# Editing a nanobody against a cyanobacterial ubiquitin-like domain

The target is a ubiquitin-like domain-containing protein from Cyanophyceae.

Target sequence: MSGSISLVIRSADQTRKASVTLPKNLSVEELVQATQQRWNLPNKTSYAVRVERTGQQLDPGTTLGTVGVMENDVLEVYPILEAG

Starting nanobody, numbered sequentially along the chain: QVQLVESGGGLVQAGGSLRLSCAASGSIRRILRNGWYRQAPGKQRELVAAINSGGTTRYADSVKGRFTISRGNAKNTVYLQMNSLSVEDTAVYYCAAIVLSETDDPYVDVWDFYWGQGTQVTVSS

The predicted pose of the binder on its target:
């Protein structure tokens, strides 16, 4: 679990895209936080991550190395509806 | 190209304190996240503490309340203050960063991850 993985991160509206190389022990929650910061996504909105290839939503408490993503997978970052 | 250099490791008695430093240099457009990781013999490298560009911090449960990650006055420097150390904290500690890379193409968003060389922390009983 000490290696890295190269991925594409894409916004749900497809206006933002990033090519990334990240450590496999980075958590999904940390990926979301970095994405929110980089793209100035609203702080009041919660975001989740889905693998485009499989449609699987990733558990924020898991790491990139344990969730079954593959090299060059596209991860979609999308808003989750919250009471607000 | 980005380089991360750790310092401040060493031998310390249980209950003691150490402060680790990490300086980043090179072609850095923006650091999106700094982290401290550690790896004990026979174990996986684990996140210890992280701080994002907005100042939000996260800590592993095993170090919460004892360790503090912070930014220095220098733009690309981070620290890990380690208090109340125990033998279980013995490990190589690595500074890490997610960096928004400078590119020739302004339409390409590229994030790269970097590690430092690591610094040994040894806590004796």
């Amino acid at each position: 679990m000490s290696g890295s993985i190269s991925l594409v991160i894409r916004s749900a509206d497809q206006t933002r895209k990033a090519s990334v190389t990240l450590p496999k022990n980075l958590s999904v929650e940390e990926l979301v936080q970095a994405t929110q910061q980089r793209w100035n996504l609203p702080n009041k909105t919660s975001y989740a991550v889905r693998v485009e290839r499989t449609g699987q939503q990733l558990d924020p408490g898991t790491t990139l190395g344990t969730v079954g993503v593959m090299e060059n997978d596209v991860l979609e970052v999308y808003p989750i509806l919250e009471a607000g | 190209q980005v380089q991360l250099v750790e310092s401040g490791g060493g031998l310390v008695q249980a209950g003691g304190s150490l402060r680790l430093s990490c300086a980043a240099s090179g072609s850095i457009r923006r650091i999106l996240r700094n982290g401290w990781y550690r790896q004990a013999p026979g174990k996986q490298r684990e996140l210890v503490a992280a701080i994002n560009s907005g100042g939000t911090t996260r800590y592993a449960d095993s170090v919460k309340g004892r360790f503090t990650i912070s930014r220095g006055n220098a733009k690309n420097t981070v620290y890990l203050q380690m208090n109340s150390l125990s033998v279980e904290d013995t490990a190589v500690y690595y500074c890490a960063a997610i960096v928004l890379s400078e590119t020739d193409d302004p339409y390409v968003d590229v994030w790269d991850f970097y590690w430092g060389q690591g610094t040994q922390v040894t806590v004796s009983s």

Every structure and outcome here is a computer prediction, not a laboratory measurement.

## 1. L32Y

Q: The binder's L32, in the CDR1 loop, rests against target R38. What does L32Y do?

A: Predicted binding is stronger, and this variant becomes the running best. Tyrosine keeps the contact while the binder shifts, moving its R29 and R30 away from target R38. Less repulsion between positive charges may explain the gain.

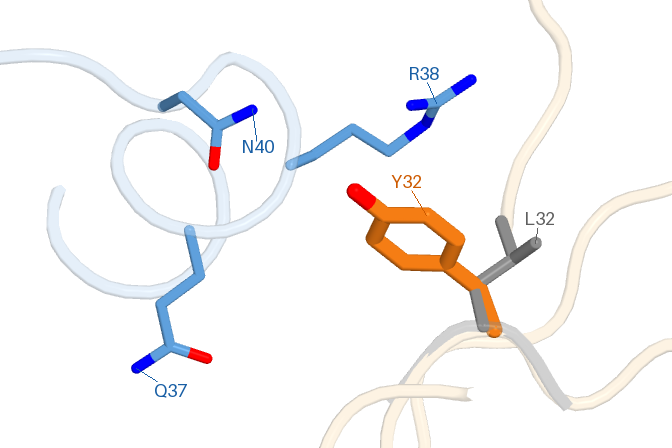
L32Y near target Q37, R38 and N40, with the old binder overlaid on the new pose (old side chain gray, new orange, target blue). Throughout, dashed lines are the polar contacts of just the one model drawn; the description keeps to bonds found in a majority of the models.

## 2. L100I

Q: In CDR3, binder L100 also leans on target R38. How does L100I fare?

A: Computed binding goes down sharply, and the binder cannot be placed reliably. Isoleucine branches closer to the backbone than leucine, which may not suit this loop.

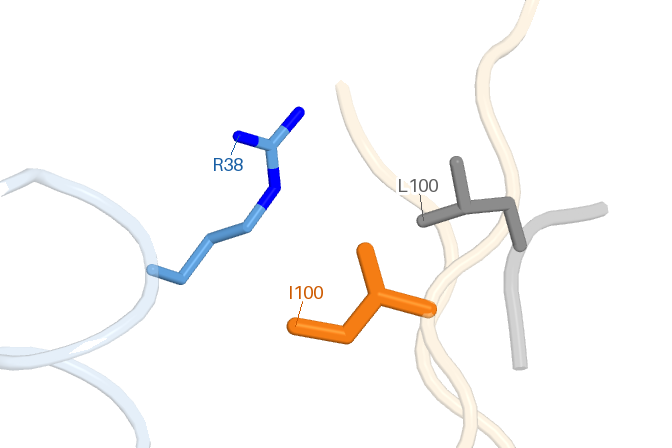
L100I beside target R38.

## 3. I98D

Q: Binder I98, in CDR3, only grazes target A34, Q37 and R38. What comes of I98D?

A: The edit is expected to hurt badly, and no dependable pose emerges. Despite its light contacts, this position may be too sheltered from water to accept a charge.

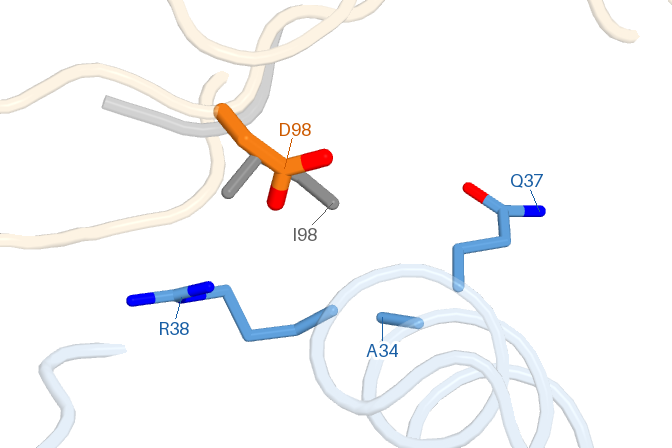
I98D overlaid on the earlier pose, near target A34, Q37 and R38.

## 4. D112E and F113P

Q: In CDR3, binder D112 hydrogen-bonds to target T21, while binder F113 pairs with that residue's backbone and touches target P23, L26 and A34. What about D112E with F113P?

A: Predicted binding is far weaker, with no clear docking position. Proline lacks a backbone NH and could disrupt the pairing, though neither edit is tested alone.

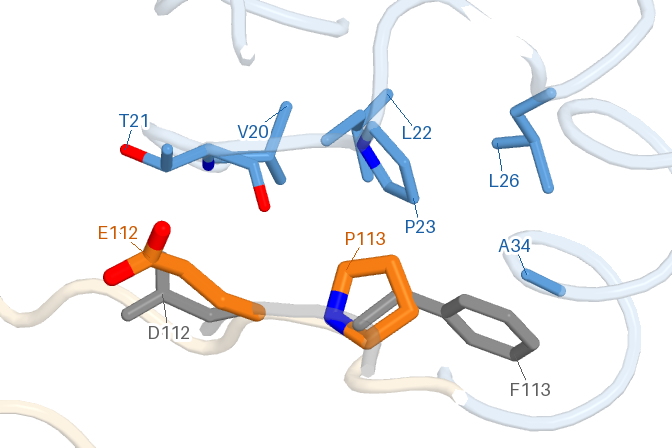
D112E and F113P overlaid on the earlier pose, near target T21, P23, L26 and A34.

## 5. L100V and D112Y

Q: Binder L100 contacts target R38, and binder D112 bonds to target T21. How do L100V and D112Y perform together?

A: The variant underperforms in silico. Valine still reaches target R38, but tyrosine only brushes target T21. The lost hydrogen bonds may outweigh new backbone pairing with target K17, although valine could share the blame.

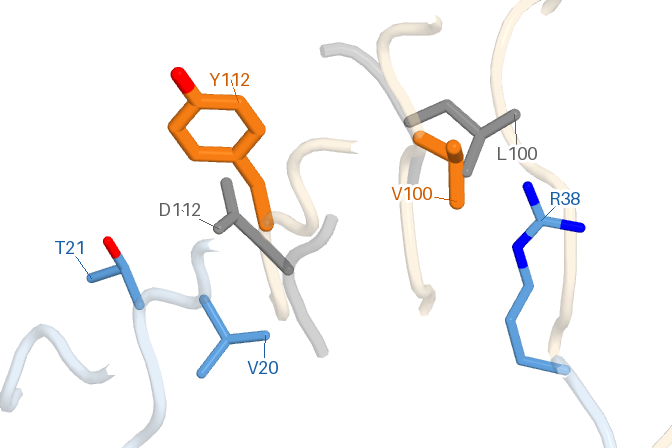
L100V and D112Y with target V20, T21 and R38.

## 6. R33W

Q: In the running best, the binder's CDR1 residue R33 lies against target Q37. What happens with R33W?

A: Computed binding goes up sharply, and the edit is kept. The pose shifts, with tryptophan settling against target P23, L26 and E30 and hydrogen-bonding to that glutamate. Its indole ring probably suits this patch by covering nonpolar surface while offering an NH to the acid.

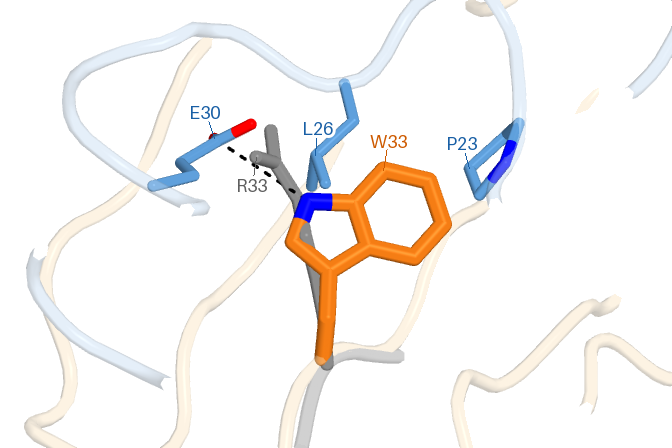
R33W with target P23, L26 and E30, the old binder overlaid on the new pose.

## 7. D109E

Q: The binder's CDR3 residue D109 forms a salt bridge with target R38, hydrogen-bonds to target S19 and W39, and touches target A18. What does D109E change?

A: The variant is expected to be a much weaker binder. Glutamate keeps these contacts, while the binder's framework loses a hydrogen bond to target N25 and a contact with target S2. The local contacts do not explain the drop.

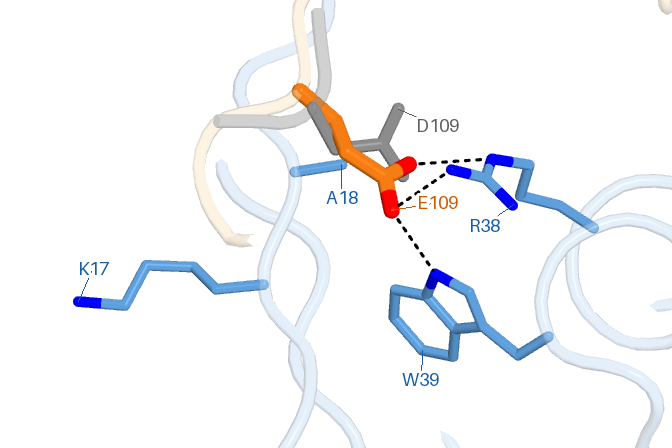
D109E among target K17, A18, R38 and W39.

## 8. W33Y

Q: Binder W33 covers target P23, L26 and E30. How does W33Y compare?

A: It underperforms heavily in silico, yielding no trustworthy pose. An aromatic ring alone seems insufficient, so the indole's size or hydrogen-bond geometry may matter.

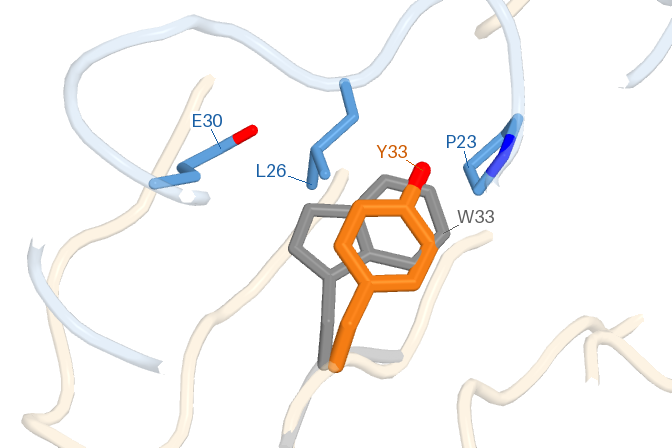
W33Y overlaid on the earlier pose, beside target P23, L26 and E30.

## 9. W111H and F113L

Q: In CDR3, binder W111 nestles among target A18, V20, A34, T35 and R38, and binder F113 touches target T21 and P23. Both pair with the target's backbone. What follows from W111H with F113L?

A: Computed binding goes down steeply, and the binder's placement becomes uncertain. Smaller side chains may leave nonpolar surface uncovered, but the two effects cannot be separated.

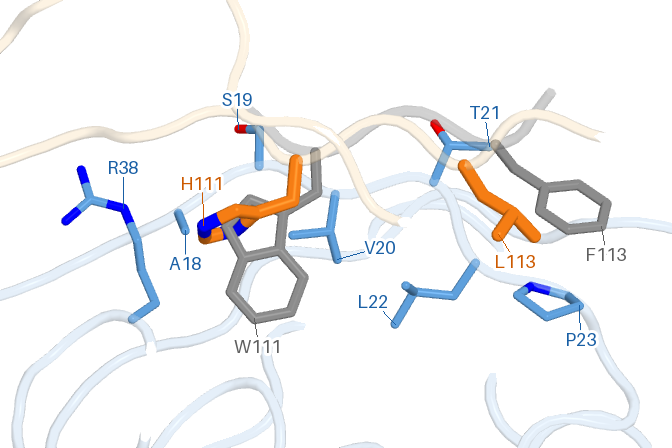
W111H and F113L with target A18 through P23 and R38.

## 10. V110N

Q: Binder V110, in CDR3, makes glancing contact with target S19. What is the effect of V110N?

A: Predicted binding is much weaker. Asparagine just skims target R38, and hydrogen bonds disappear between binder W111 and target T21 and between binder W33 and target E30. Valine's preference for an extended backbone may help align its neighbours.

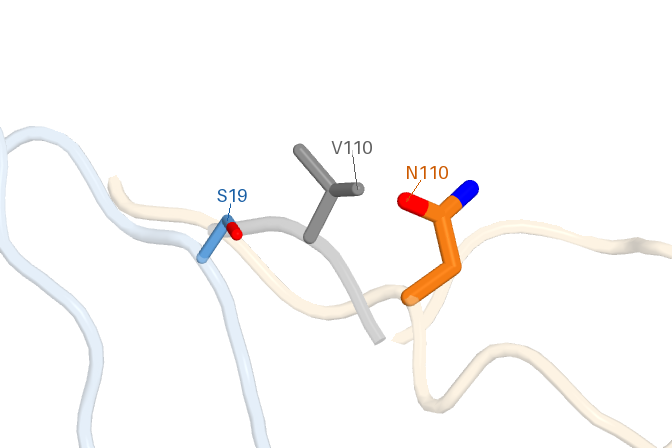
V110N beside target S19.

## 11. P106G

Q: The binder's CDR3 residue P106 has no consistent target contact. How does P106G fare?

A: The edit is expected to help, and it joins the running best. The glycine backbone hydrogen-bonds to target R16, and binder T103 gains a bond to target R38. Removing proline's rigid ring plausibly lets the loop reach both.

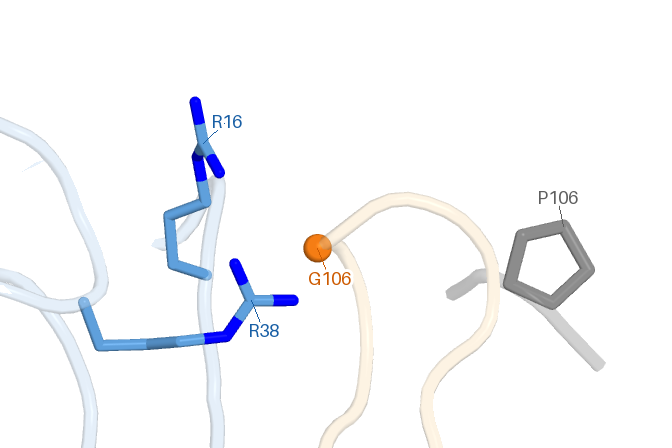
P106G near target R16 and R38, the old binder overlaid on the new pose.

## 12. D109E

Q: Binder D109 now pairs with the backbone of target K17 and S19, touches target A18 and keeps its salt bridge to target R38. What does D109E do here?

A: Computed binding goes down by a wide margin. Glutamate retains those contacts and adds a bond to target W39, but binder T103 loses its bond to target R38. The longer side chain may subtly strain the loop.

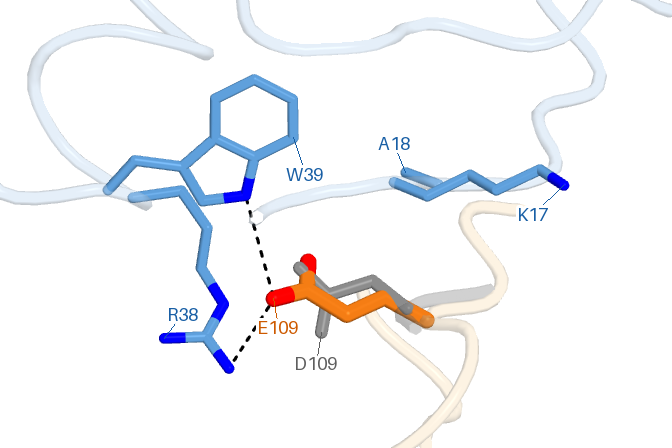
D109E with target K17, A18, R38 and W39.

## 13. N52H and L100Y

Q: Binder N52, in CDR2, lightly touches target Q33, while binder L100 rests on target R38. What about N52H with L100Y?

A: The pair is expected to hurt greatly, and no convincing complex forms in the prediction. Either larger side chain might crowd the target's helix.

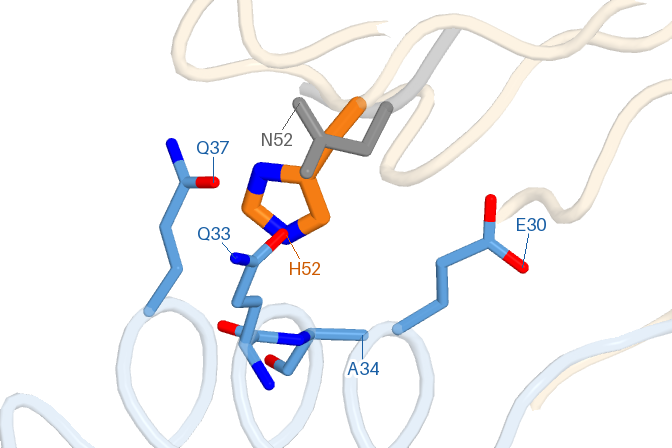
N52H near target E30, Q33, A34 and Q37.

## 14. V108Y and V110T

Q: In CDR3, binder V108 sits against target K17, and binder V110 grazes target S19. How do V108Y and V110T perform?

A: The variant outperforms in silico, and both edits carry forward. Each position keeps its partner, and binder W111 regains contact with target T35. Tyrosine may offer the lysine a broader surface while threonine preserves valine's branched shape, but neither can be credited alone.

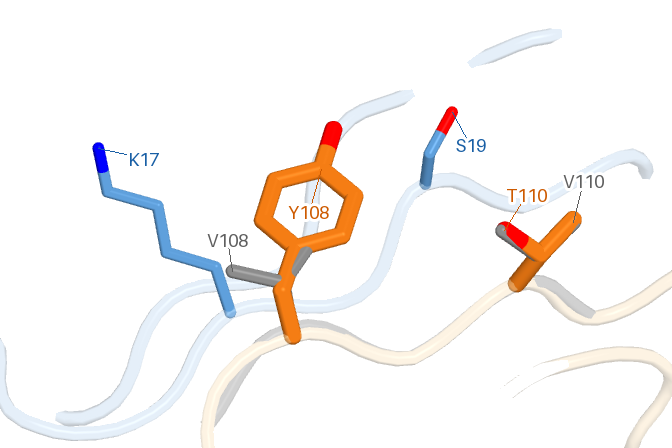
V108Y and V110T beside target K17 and S19.

## 15. I98V

Q: Binder I98 now lies against target L22, P23 and L26. What does I98V do?

A: Predicted binding is essentially unchanged, so the running best keeps isoleucine. Valine contacts target L22 and P23 but loses target L26, suggesting that a slightly smaller nonpolar side chain suffices.

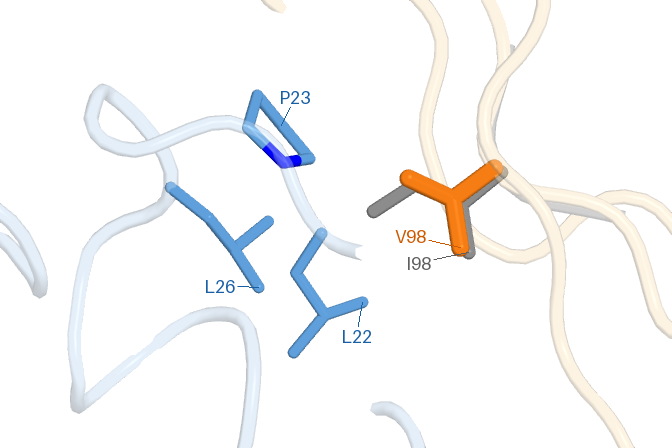
I98V with target L22, P23 and L26.

## 16. D109E

Q: Between its new neighbours, binder D109 still engages target K17, A18, S19 and R38. How does D109E fare in this setting?

A: The variant is expected to be a far weaker binder. The salt bridge survives, but backbone pairing with target K17 is lost, as is binder T103's bond to target R38. The extra length may push the loop out of alignment.

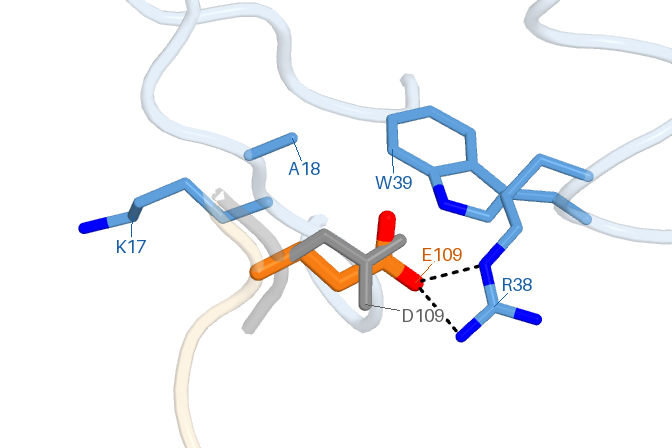
D109E near target K17, A18, R38 and W39.

## 17. N52T and D109E

Q: Binder N52 now hydrogen-bonds to target Q33, and binder D109 meets target K17, A18, S19 and R38. What happens with N52T plus D109E?

A: Predicted binding is far weaker. Threonine's hydrogen bond goes to target Q37 instead, glutamate adds one to target W39, and binder W33 slips off target P23. Its showing as a single edit makes D109E the likely cause, leaving the effect of N52T unknown.

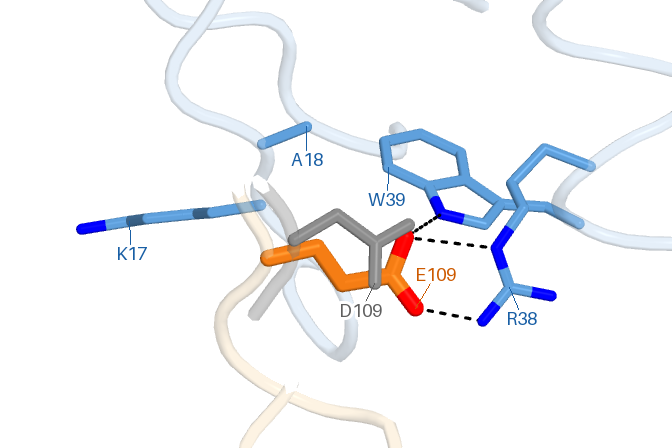
D109E alongside target K17, A18, R38 and W39.

## What this target wants

Variant 14 is the overall best, carrying L32Y, R33W, P106G, V108Y and V110T. Its predicted binding is far stronger than the starting design's.

Final sequence: QVQLVESGGGLVQAGGSLRLSCAASGSIRRIYWNGWYRQAPGKQRELVAAINSGGTTRYADSVKGRFTISRGNAKNTVYLQMNSLSVEDTAVYYCAAIVLSETDDGYYDTWDFYWGQGTQVTVSS

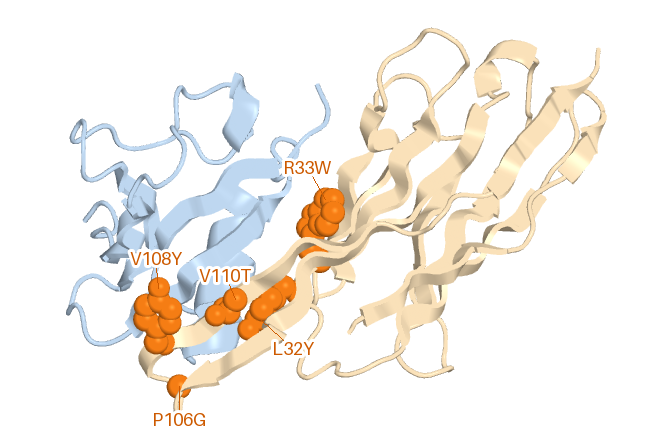
The whole final complex, with the target pale blue, the binder pale orange and side chains that differ from the start as orange spheres.

The predictions favor a CDR3 that pairs backbone to backbone with the target strand at K17, S19 and T21, with binder W111 lodged between that strand and the helix. They favor aspartate at binder position 109, opposite target R38, and glycine over proline at 106. Tyrosine at binder 108 with threonine at 110 is favored as a pair.

Around target L22, P23, L26 and E30, the preferred binder residues are tryptophan at 33 and a nonpolar isoleucine or valine at 98. Against target R38, they are tyrosine at 32 and leucine at 100.

The predictions argue against charge at binder position 98, asparagine at 110, and the seemingly mild swaps L100I, W33Y and D109E, the last even with its salt bridge intact. Edits at binder positions 52 and 111 through 113 also fare poorly, but they appear only in pairs, so their individual costs remain uncertain.